Fitting a minibinder to an ABM domain protein

A methionine on one of the target's helices presents its flexible, oily side chain to several binder residues at once. It belongs to a mostly helical site on an ABM domain-containing protein from Rhodobacterales, and the binder is a 74-residue minibinder.

Target sequence: MPEIRRTIMNTFKDVQECQMFVMILKQKWSEFDIKLKDKLTVEIATDVADPCKHTAYVTAKSVEDFKLVEEWARKEVLPLRNKFAPKNNTFTCELDARFEFGGG

Starting binder: MSQEEKDEIISNMVKLVVKRVRKKLGEKVSVDTVVPYILENAEGVILALKHGMGIKDKDEIIDKLEKVVAKALQ

Backbone model:
């Protein structure tokens, strides 16, 4: 059963808009349904070199789990992102391989 | 994210808005001028208050804006 990974990259016109959107994003994900707790990972990051750029990574254990989170995000996140109108690049993949090094 | 980090993010954006309003209308603008300007022209601030800080009540949003703007004008 393939894991699904969506990568979302947004570039804002200034750092203040990026920071406000990231604040909103963190709040919305904290309100997300905890029933998917062990089936979903969301990571939110800011570009080291350009503070006007942020990325989000959504990894789901199955296509079914991904569809649930996608429907939620389409309703709760996408309209807010559209109000900020950042330059967006989004792609969705099946996870082909994962390597973990160190720790054990 | 801490409440202090959220307040700083909002405050920094409001300071930019105050700077814009001062360029348009002069250095002696008041809360009564800036808050309506934000409500009409700075939707991102309103969205950040609603969805970033969880302030759902319209009167609470206006009260928060008044306080943040007043501090930015000092």

That methionine is target M23. The binder's first helix lies along it and target Q16, Q19 and M20, while its third helix meets target M20, I24, L80, K83 and F84. Nothing here is measured in a lab: every structure is computed, and every effect is called from a model's assessment of the interface. Each mutant is built on the best design so far and compared with it.

Do you think L16→T with A48→W pushes the binder's affinity up or down? Result: Down, and far down, in the prediction. Binder L16 originally rests against target Q16, and binder A48 against target M20 and I24. The mutant cannot be placed reliably. Tryptophan may be too bulky for alanine's space, though threonine, which favors helices less than leucine does, could contribute.

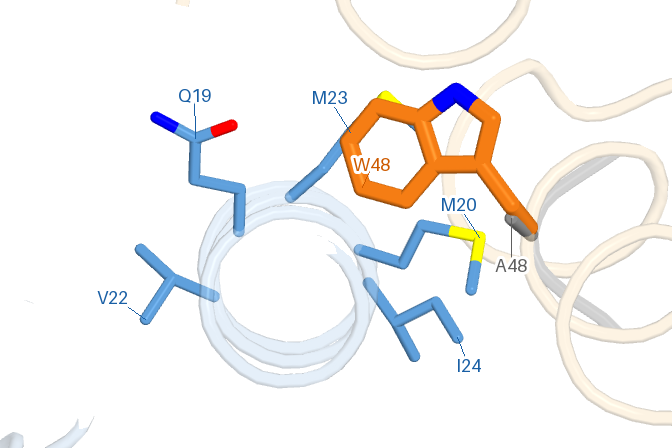
A48→W overlaid on the earlier pose near target M20, M23 and I24, with the old side chain gray, the new one orange and target residues blue. In every panel, a dashed line is a polar contact in that particular model; a bond that most other predictions lack is treated as absent in the text.

Is this binder improved by K6→R with E43→W? Result: It appears not; predicted binding worsens sharply. Binder K6 lies against target M23 and hydrogen-bonds to Q27, while binder E43 forms a salt bridge with target K83. The mutant's position is uncertain. Arginine keeps the positive charge, but tryptophan cannot form that salt bridge, which may be part of the cost.

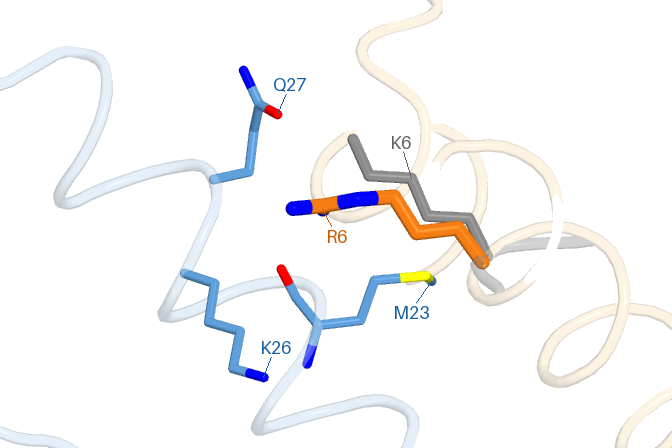
K6→R overlaid on the earlier pose beside target M23, K26 and Q27.

Does L16→F with G44→P help or hurt? Result: It helps, by the model's estimate, and this becomes the best design so far. Binder G44 only grazes target M20 and F84, whereas proline sits against F84. Binder F16 just brushes target D14 and Q16, a lighter contact than leucine's. Proline's ring meeting an aromatic side chain is a plausible source of the gain, but the two substitutions are not separated.

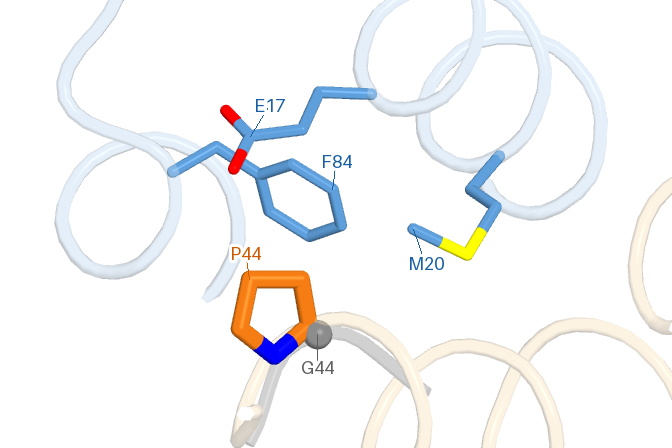
G44→P beside target E17, M20 and F84.

A basic question: what does M1→Y with N12→L do to affinity for the target? Result: It greatly reduces predicted affinity. Binder M1, in a loop at the start of the chain, leans on target M23 and K26, and binder N12 skims target Q16. No dependable arrangement emerges for the mutant. A rigid ring may fit less easily than methionine, or leucine may be a poor neighbor for polar Q16.

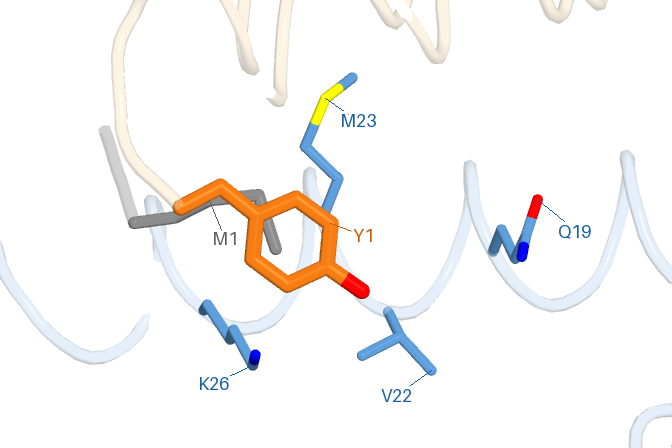
M1→Y near target Q19, V22, M23 and K26.

Say we engineer L47→Y and H51→W into the binder. Gain, loss, or no real change? Result: A large predicted loss. On the third helix, binder L47 contacts target K83 and F84, and binder H51 contacts target I24, K28 and L80. The model cannot settle on a complex for the mutant. Two larger rings one turn apart may crowd this patch.

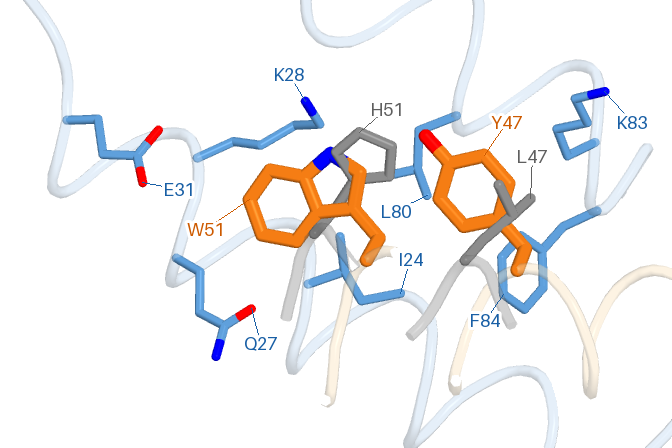
L47→Y and H51→W among target I24, K28, L80, K83 and F84.

Would K6→Y with N12→P compromise the binder's hold on the target? Result: Yes, the predicted hold is much weaker. The mutant has no trustworthy placement in which to look for binder K6's contacts with target M23 and Q27. Tyrosine replaces a flexible, charged side chain with a stiff ring, and proline at position 12 probably disturbs the first helix.

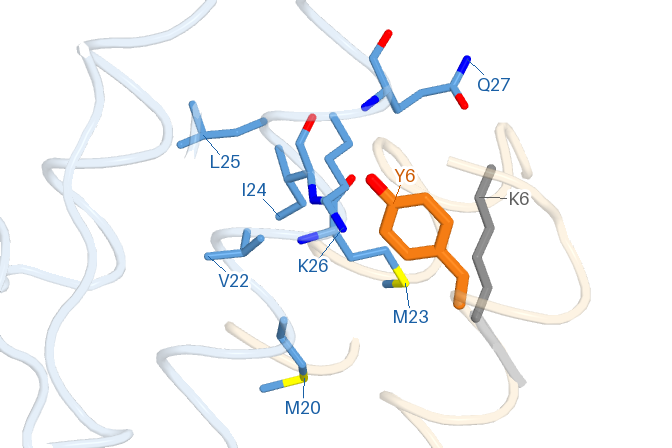
K6→Y overlaid on the earlier pose near target M23, K26 and Q27.

Which way does K6→V with V45→L push affinity, up or down? Result: Steeply down, as modelled. Valine cannot supply binder K6's side-chain hydrogen bond to target Q27, and leucine adds bulk where binder V45 meets target M20. With the mutant's docking left in doubt, the contacts cannot tell us which matters more.

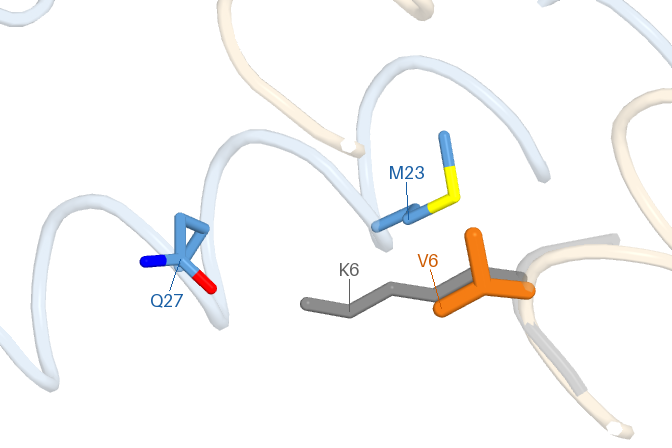
K6→V beside target M23 and Q27.

Is the binder improved by M13→A with K19→R? Result: It appears so, with a large predicted gain, and both substitutions carry forward. Binder A13 still reaches target Q16 and M20, as methionine does, and binder P44 gains a contact with target E17. Binder position 19 makes no lasting contact as lysine or arginine. The smaller side chain at 13 may let the helices settle closer, though an indirect effect of arginine remains possible.

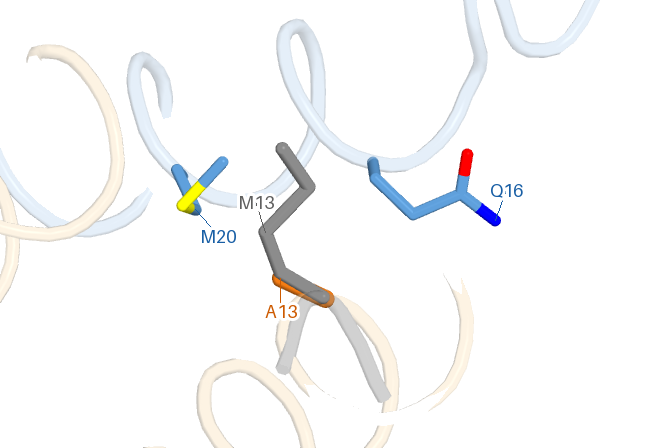
M13→A beside target Q16 and M20.

Does K6→P with N12→D help or hurt? Result: It hurts predicted binding badly. Binder P6 still touches target M23, but the hydrogen bond to Q27 is gone, and binder M1 loses target M23 and K26. Binder D12 skims target Q16 much as asparagine does. The lost contacts cluster at the start of the chain, suggesting that this end needs what lysine provides.

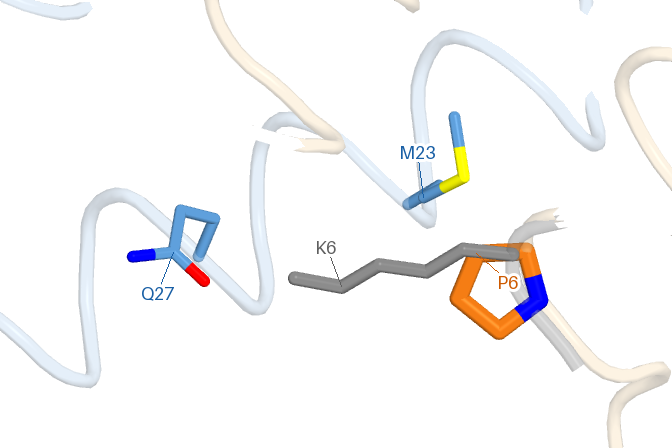
K6→P beside target M23 and Q27.

What does I10→F with L47→W do to affinity? Result: It reduces it, according to the prediction. Binder I10 rests on target M23, but phenylalanine finds no stable contact. Binder W47 keeps leucine's partners, target K83 and F84, yet the salt bridge from binder E43 to K83 disappears. The larger ring may disturb that nearby charge pair.

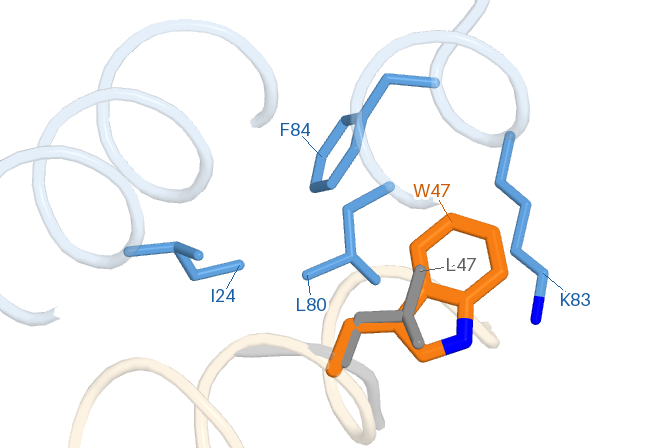
L47→W among target I24, L80, K83 and F84.

Suppose we put A13→S and A48→L into the binder. Gain, loss, or no real change? Result: A heavy computed loss. Binder L48 reaches target M23 and I24 as well as alanine's partner, M20. Meanwhile binder S13 loses target Q16, binder V45 loses M20, and binder P44 trades E17 for M20. Leucine may act as a wedge, gaining contacts of its own while shifting its neighbors.

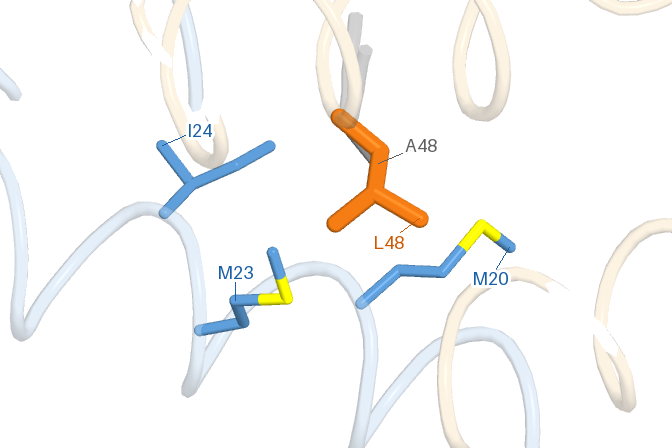
A48→L beside target M20, M23 and I24.

Would F16→M with V45→F compromise the hold on the target? Result: Unlikely; the predicted hold stays about the same, and the pair is not adopted. Binder M16 meets target Q16 and binder F45 meets target M20, like the residues they replace. Binder L47 gains target L80, while binder I9 loses M23. Both positions seem to have some room for other hydrophobic shapes.

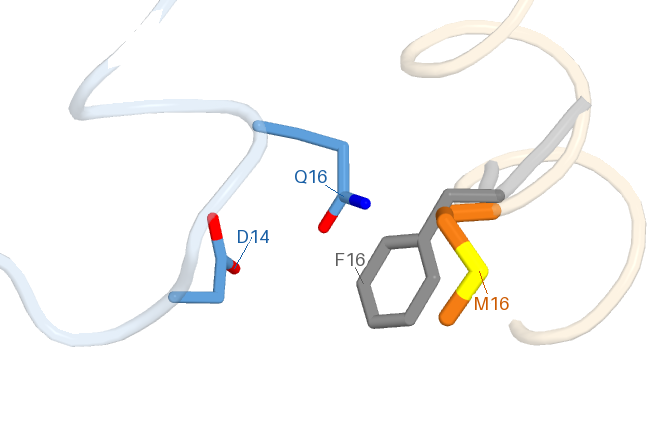
F16→M beside target D14 and Q16.

Would you expect A13→H with F16→Y to move affinity up or down? Result: Down by a wide margin, the model predicts. Binder H13 keeps target Q16 and M20, but binder Y16 loses phenylalanine's contact with Q16, and binder P44 loses target E17. That E17 contact first appears when position 13 shrinks, so renewed bulk may undo the closer fit. Tyrosine's hydroxyl could also play a part.

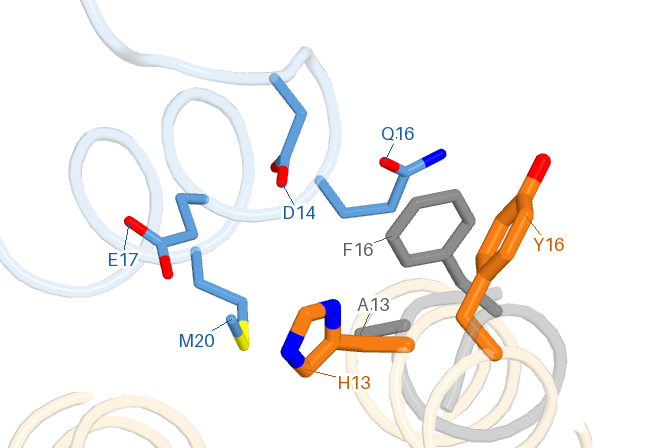
A13→H and F16→Y near target D14, Q16, E17 and M20.

Is the binder improved by A48→F with M53→Q? Result: It appears not; modelled binding is far worse. Binder A48 nestles against target M20, and binder M53 only brushes target M23. The mutant yields no convincing complex. Tryptophan, leucine and phenylalanine at 48 all accompany large losses, which suggests a tight space, although none is tested alone.

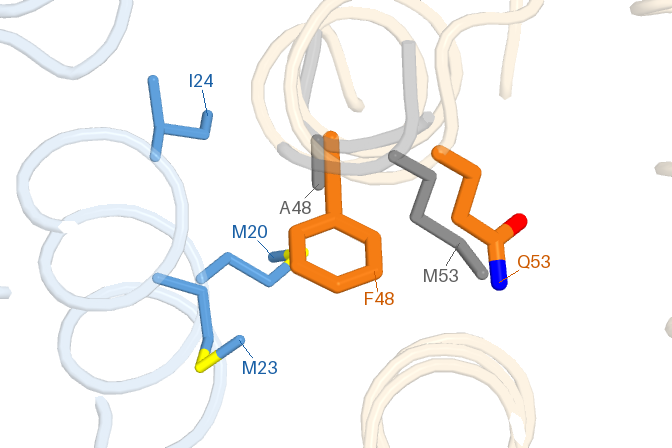
A48→F and M53→Q near target M20, M23 and I24.

Does I10→L with A13→S help or hurt? Result: Neither, as far as the prediction shows, so the best design so far stands. Binder L10 gives up isoleucine's contact with target M23, while binder S13 keeps target Q16 and M20. Small serine seems acceptable here, which points toward A48→L as the trouble in the earlier serine mutant. It also hints that losing position 10's contact does not by itself explain the decline with I10→F and L47→W.

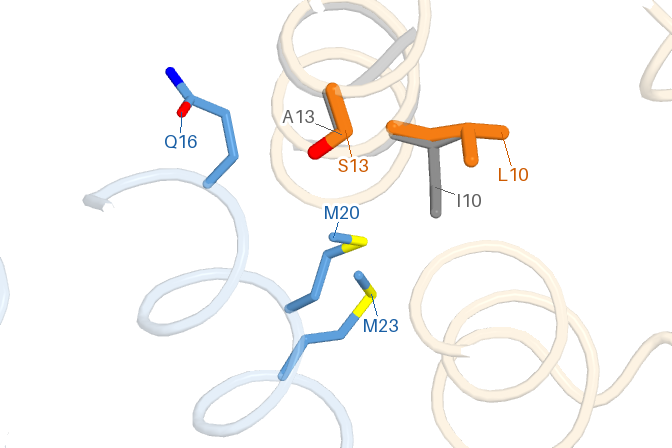
A13→S and I10→L near target Q16, M20 and M23.

And what does L47→Y with G52→S do to affinity? Result: It lowers predicted affinity substantially. Binder Y47 keeps target K83 and picks up I24 and L80, but loses leucine's contact with F84, while binder H51 loses L80. Binder S52 presses on target M23, which glycine only grazes along with I24 and Q27. Tyrosine may displace histidine, or serine may add bulk where there is little room.

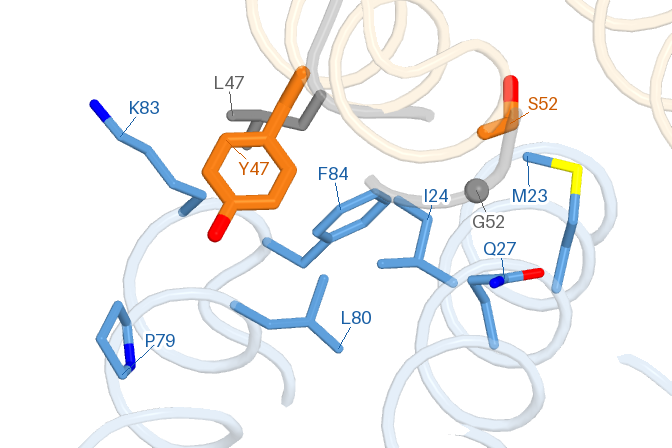
L47→Y and G52→S near target M23, I24, L80, K83 and F84.

The best design overall carries L16→F, G44→P, M13→A and K19→R. Its predicted binding is far better than that of the start, and the model is confident in its interface.

Final binder: MSQEEKDEIISNAVKFVVRRVRKKLGEKVSVDTVVPYILENAEPVILALKHGMGIKDKDEIIDKLEKVVAKALQ

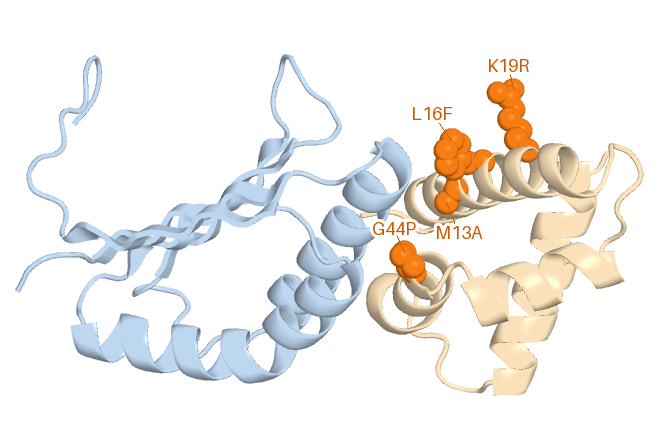
The final complex, with the target pale blue, the binder pale orange and side chains that differ from the start as orange spheres.

What does this target want? The predictions favor a close fit around its two methionines, M20 and M23. On the binder's first helix and the loop before it, that means hydrophobic M1 and I9 against target M23, with K6 also hydrogen-bonding to target Q27. Position 13 does best small, as alanine or serine, facing target Q16 and M20. Position 16 accepts phenylalanine or methionine, and position 10 accepts isoleucine or leucine.

On the third helix, the predictions favor acidic E43 opposite target K83, proline at 44 against target E17 and F84, valine or phenylalanine at 45, and tiny A48 against target M20. Binder L47 covers target K83 and F84, and binder H51 covers target I24, K28 and L80.

They argue against bulk at binder positions 13 and 48, aromatic rings at 47, replacing K6, and proline within the first helix. Because every mutant carries a pair of substitutions, these preferences are inferences, firmest where different pairings agree.